# Side-chain changes in a minibinder against a Phycicoccus aldolase

The target is the bifunctional 4-hydroxy-2-oxoglutarate aldolase/2-dehydro-3-deoxy-phosphogluconate aldolase from Phycicoccus.

Target sequence: MVLGELAASPVVAILRGGDARATCAVGRTLLGEGVRWLEVTTNSPGWQDALGELAGDGSRVGAGTVRSPQQVDDAAAAGATFVVSPDTDGAVGRRALELGLAWLPGAMTPTEVVAAHRLGATAVKVFPVGSVGGPEYVRAVRAPLDDIPLVPTGGVALGDIPAYLAAGAVAVGLGSPLVGDSLRGGSLEALGERARTAMAGAVASEEVARG

Starting binder sequence: SAEDRAYMFDYARRVYVVLRRYLIDYDRDPGSGLDPAALRKRLRNYRKQLRRRLPGDPRAERFIAAAREMEAGLARDDADRVRRGLAAHERALQ

None of these binders has been made or assayed, and all structures and effects on binding are computed predictions.

## Trial 1: V17I

V17I ranks far below the starting design, which remains the template. Val17, in the binder's first helix, rests against the target's Leu99. Isoleucine adds only a methylene group, yet the variant has no reliable placement on the target, and the original contact does not explain why.

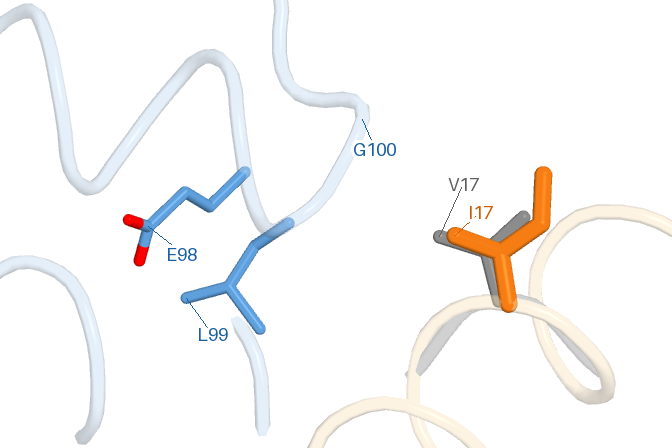
V17I overlaid on the template's pose near target Glu98, Leu99 and Gly100, with the old side chain gray, the new one orange and target residues blue. Each close-up shows one of several predicted models, with close polar atoms joined by dashes; a bond that most other predictions lack is treated as absent in the text.

## Trial 2: L34E/K41R

L34E/K41R is predicted to impair binding severely. The binder's loop residue Leu34 lies against target Asp73 and Leu99, while Lys41, in its second helix, forms a salt bridge with target Asp49. The variant's pose is uncertain. Glutamate could be repelled by Asp73, but the two effects cannot be separated.

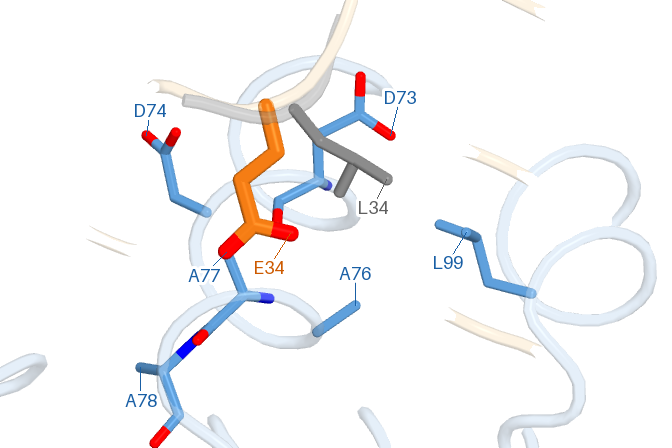
L34E superimposed on the template's pose, with target Asp73, Ala77 and Leu99.

## Trial 3: R14K/R52A

With R14K/R52A, the modelled interaction gets weaker. Like arginine, Lys14 touches target Thr81 and sits near the similarly charged Arg60. Ala52 gives up a marginal contact with target Asp57. Binder Asn45 and Arg53 also lose hydrogen bonds to the backbone of target Gly52 and Gly56, respectively, which may contribute.

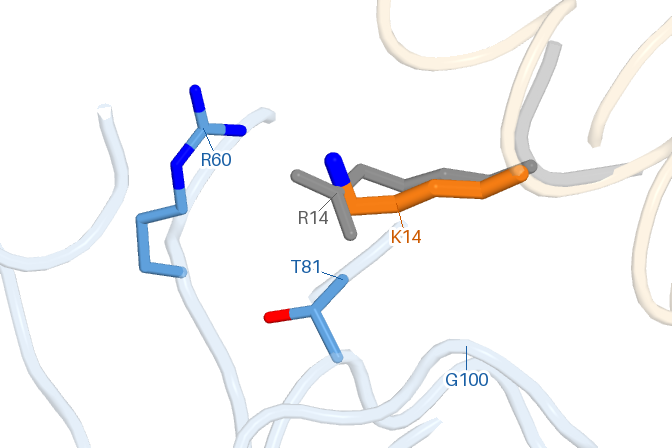
R14K beside target Arg60, Thr81 and Gly100.

## Trial 4: K41P

K41P ranks much lower, with no dependable pose. The change removes the side chain that pairs with target Asp49. Proline also lacks the amide hydrogen needed for helical hydrogen bonding, so distortion of the binder's second helix is a plausible cause.

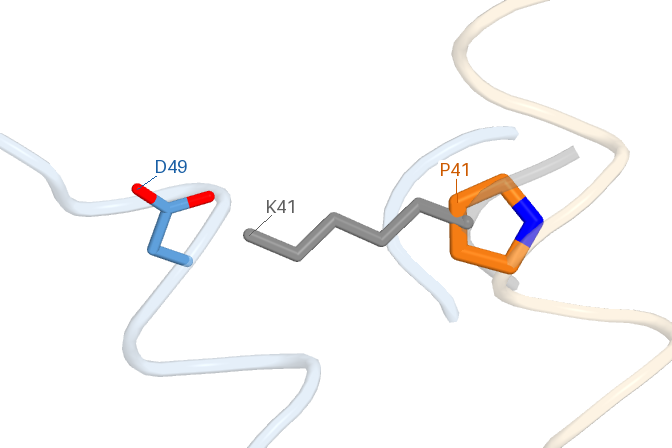
K41P and target Asp49.

## Trial 5: G33V/R42T

The modelled interaction gets much weaker with G33V/R42T, and the binder's position becomes uncertain. In the template, loop residue Gly33 grazes target Gln70, Asp73 and Arg95. Arg42, in the second helix, hydrogen-bonds to the backbone of target Ala76 and touches Ala77 and Gly79. Valine may crowd the loop, and threonine suits helices poorly; either could be responsible.

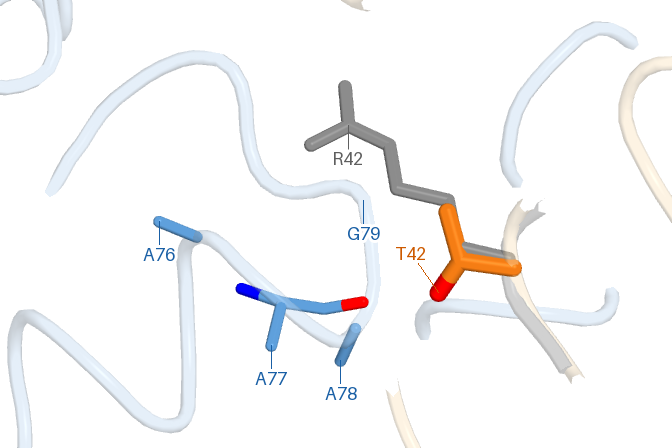
R42T overlaid on the template's pose beside target Ala76 to Gly79.

## Trial 6: L34F

L34F ranks lower. The ring keeps leucine's contacts with target Asp73 and Leu99 and also reaches Ala77. Binder Val18 now meets target Ala76, and Arg21 pairs with Glu98, but Asn45 loses its hydrogen bond to target Gly52. The bulkier residue may shift the binder unfavorably despite the added contacts.

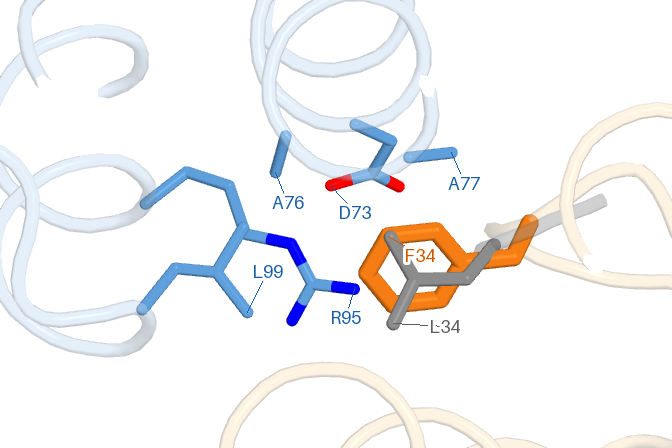
L34F among target Asp73, Ala76, Ala77, Arg95 and Leu99.

## Trial 7: F9L/Q49F

F9L/Q49F is predicted to improve binding and becomes the template. Position 9, in the first helix, makes no persistent target contact with either side chain. In the second helix, Phe49 only brushes target Gly56, against which glutamine was packed, and binder Arg53 loses its hydrogen bond there. These contacts do not explain the gain, and neither change can be credited alone.

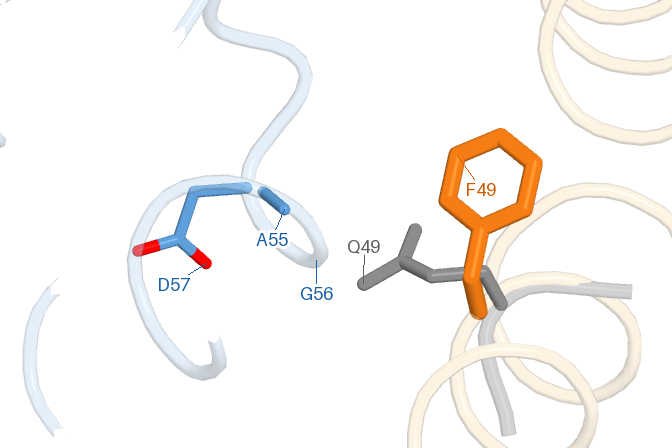
Q49F next to target Ala55, Gly56 and Asp57.

## Trial 8: V17I

On the new template, V17I leaves the ranking essentially unchanged and is not retained. Ile17 keeps the contact with target Leu99 and extends to Gly100. The contrast with trial 1 suggests that tolerance of this change depends on the rest of the binder.

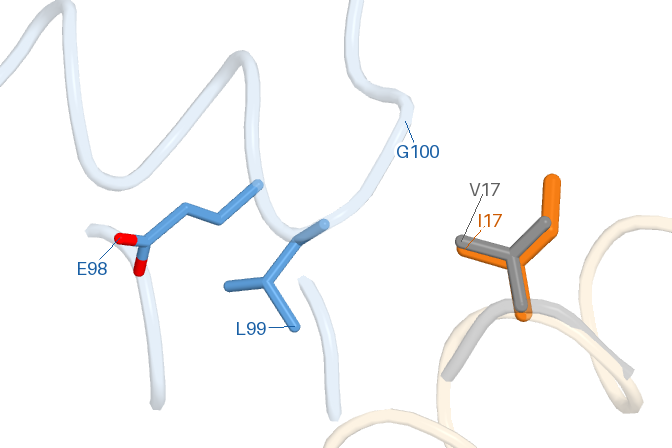
V17I beside target Glu98, Leu99 and Gly100.

## Trial 9: R14M/A38G

R14M/A38G ranks far lower and yields no trustworthy pose. Methionine removes the charge of Arg14, which lies against target Thr81 and near Arg60. Glycine removes a methyl group that skims target Ala77, and may loosen the binder's second helix. Any relief of repulsion from Arg60 appears insufficient to compensate.

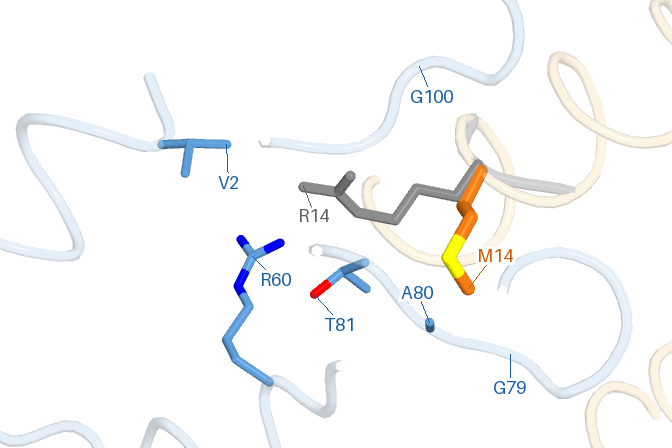
R14M superimposed on the template's pose near target Arg60, Thr81 and Gly100.

## Trial 10: R52W

R52W is predicted to impair binding. In this template, Arg52 of the second helix donates a hydrogen bond to the backbone of target Gly56, whereas tryptophan only grazes Gly56 and Asp57. A flexible, positive side chain probably suits this acidic helix end better than a rigid ring.

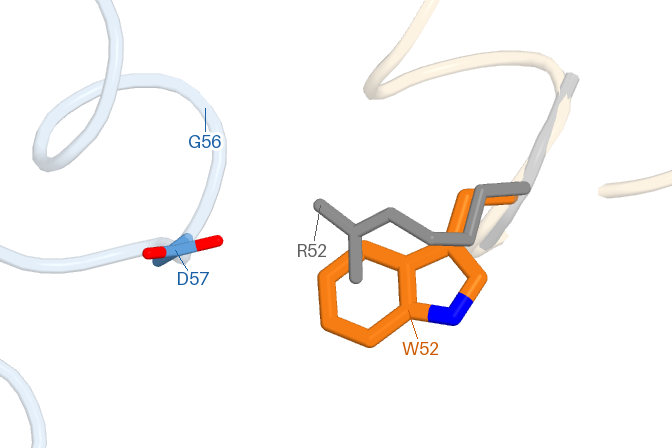
R52W facing target Gly56 and Asp57.

## Trial 11: V17I/L19M

The modelled interaction holds about steady with V17I/L19M, and the template stays. Ile17 covers target Leu99 as valine does. Position 19, also in the first helix, has no lasting target contact as leucine or methionine, consistent with a neutral exchange.

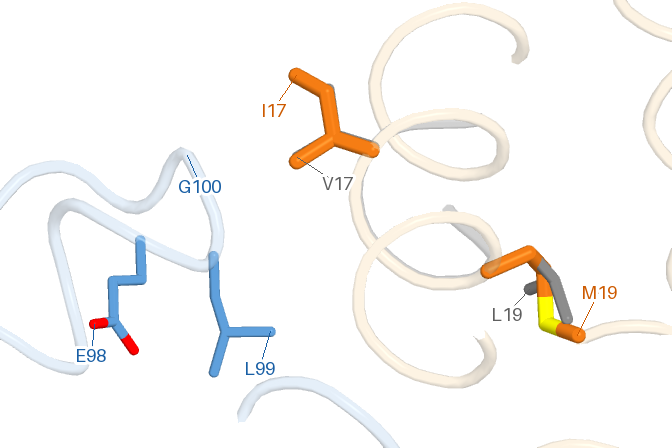
The V17I/L19M variant near target Glu98, Leu99 and Gly100.

## Trial 12: R14Q/A38V

R14Q/A38V makes the modelled interaction much weaker. Gln14 still touches target Thr81, without the charge clash with Arg60, and Val38 packs against target Ala77 and Ala78. These seemingly helpful contacts do not account for the decline. Every replacement of Arg14 has ranked lower, but always alongside another change.

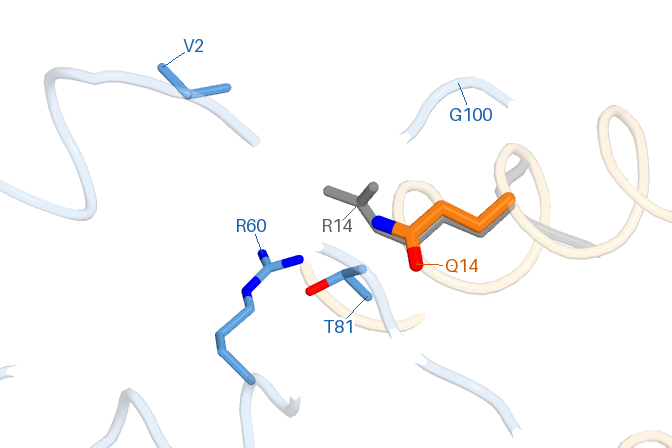
R14Q with target Val2, Arg60, Thr81 and Gly100.

## Trial 13: R42L

R42L ranks far higher and joins F9L/Q49F in the template. Leucine gives up arginine's hydrogen bond to target Ala76 and its contact with Gly79, but stays against Ala77. A helix-friendly, nonpolar side chain plausibly suits this alanine-rich patch better than a charged one. Elsewhere, binder Arg53 gains a hydrogen bond to the backbone of target Asp57 and Arg14 is no longer close to target Arg60, although Asp10 approaches the target's negative Glu5.

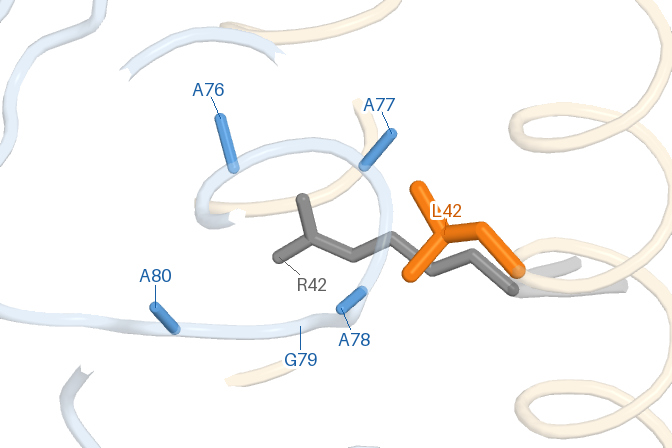
R42L beside target Ala76 to Ala80.

## Trial 14: R21K/R53H

R21K/R53H is predicted to impair binding sharply, leaving the pose unresolved. Arg21, in the first helix, lies across target Arg95, Glu98 and Leu99, despite sharing Arg95's charge. Arg53, in the second, bonds to the backbone of target Asp57. Shorter side chains lacking the guanidinium group may fail at either site.

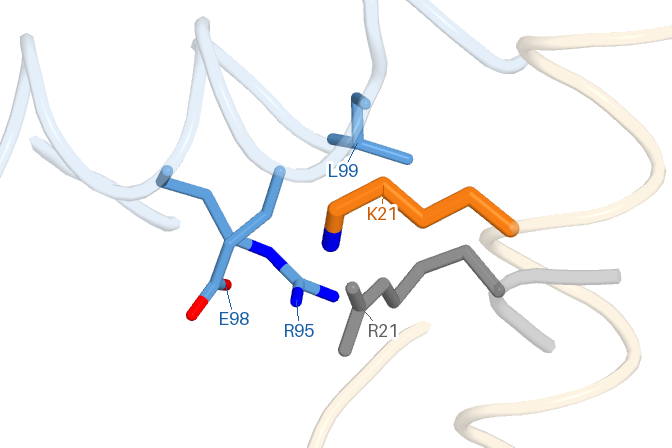
R21K overlaid on the template's pose by target Arg95, Glu98 and Leu99.

## Trial 15: L34V/K41I

L34V/K41I ranks about level with the template and is not carried forward. Val34 keeps target Asp73 but loses Leu99, and Ile41 forfeits the salt bridge to target Asp49. That bridge appears dispensable here, supporting helix disruption as the explanation for K41P.

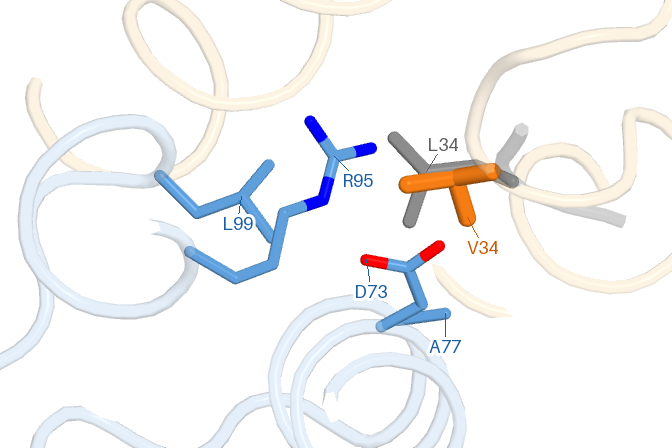
L34V near target Asp73, Ala77, Arg95 and Leu99.

## Trial 16: D25S

With D25S, the modelled interaction gets far weaker. Asp25, in the first helix, forms a salt bridge with target Arg95, while serine makes no stable contact. Binder Arg14 moves from target Thr81 to Leu101, and Leu34 leaves Leu99. New contacts from binder Tyr7 to Ser59 and Asn45 to Gly52 do not compensate, suggesting that the charge pair anchors the binder.

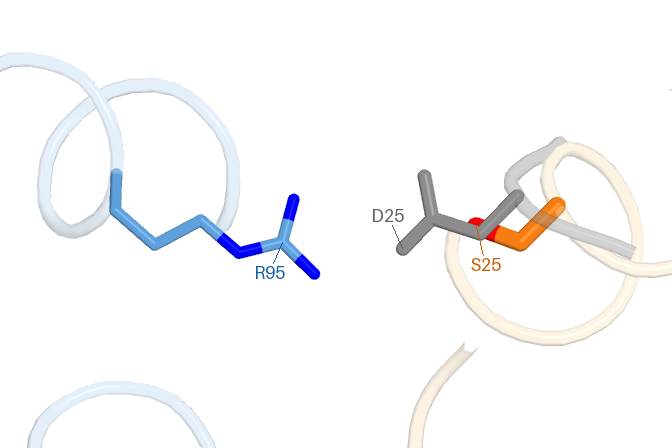
D25S opposite target Arg95.

## Trial 17: Y11H

Y11H ranks lower. Tyr11, in the first helix, lightly touches target Ala55, and histidine loses that contact. Binder Tyr7 also loses its hydrogen bond to the Ala55 backbone, and Arg14 returns toward target Arg60, although Asp10 moves clear of Glu5. The larger ring may help position its neighbors.

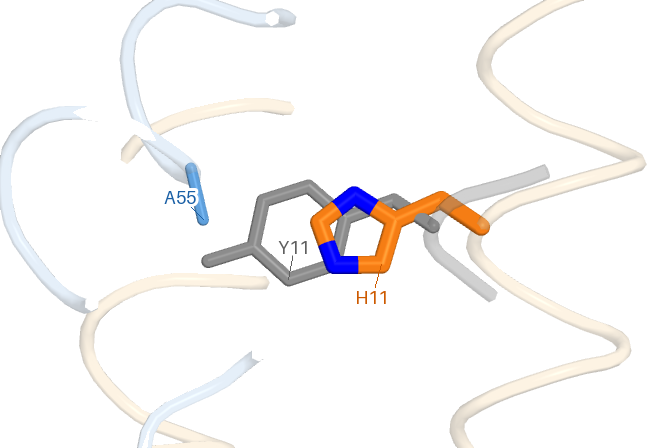
Y11H near target Ala55.

## Trial 18: G33D

G33D is predicted to impair binding greatly. Where glycine just skims target Asp73 and Arg95, aspartate places a negative charge beside Asp73, and binder Arg14 again approaches target Arg60. Repulsion may contribute, though the earlier decline with G33V/R42T is also consistent with the loop needing glycine's small size or flexibility.

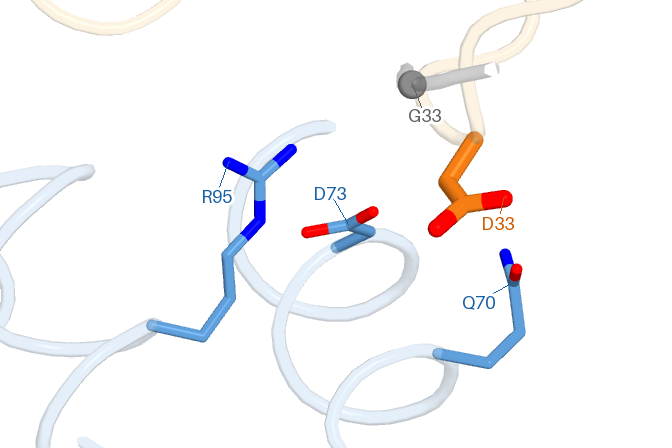
G33D with target Gln70, Asp73 and Arg95.

## The final design and the target's preferences

The best design carries F9L/R42L/Q49F. It ranks far above the start, and its interface is predicted with confidence.

Final binder sequence: SAEDRAYMLDYARRVYVVLRRYLIDYDRDPGSGLDPAALRKLLRNYRKFLRRRLPGDPRAERFIAAAREMEAGLARDDADRVRRGLAAHERALQ

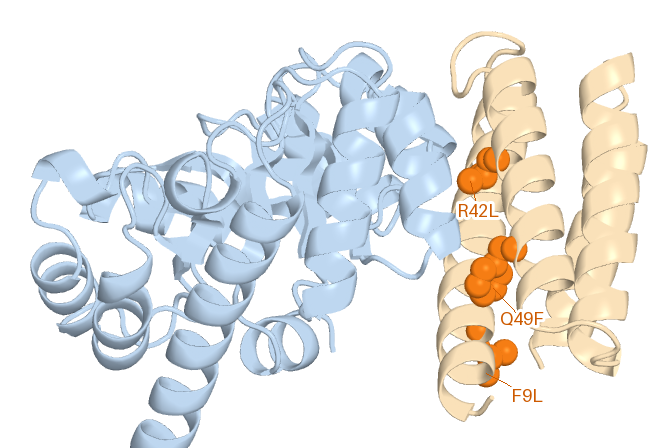
The final complex, with the target pale blue, the binder pale orange and side chains that differ from the start as orange spheres.

The predictions favor nonpolar side chains over the target's Ala76, Ala77 and Leu99. Leucine at binder position 42 has the clearest support, and Val17, Val18, Leu34 and Leu39 complete this surface. Position 17 tolerates isoleucine once F9L/Q49F is present, while position 34 fares better with an aliphatic residue than with phenylalanine. Leu9 and Phe49 are supported only as a pair.

Around that surface, the models favor a carboxylate at binder position 25 for target Arg95, and long hydrogen-bond donors, Arg52 and Arg53, for the backbone of target Gly56 and Asp57. Arg52 also pairs with Asp57's charge. Binder Tyr7 bonds to the backbone of target Ala55 and Ser59, apparently helped by Tyr11, and Asp10 pairs with target Arg60. Binder Arg14, bonded to the backbone of target Leu99 and Gly100, and Arg21 seem worth keeping, although neither is changed alone. Lys41's salt bridge appears optional.

The predictions disfavor proline in the second helix, tryptophan at position 52, acidic residues near target Asp73 and replacement of binder Gly33. Extra contacts alone do not ensure stronger predicted binding.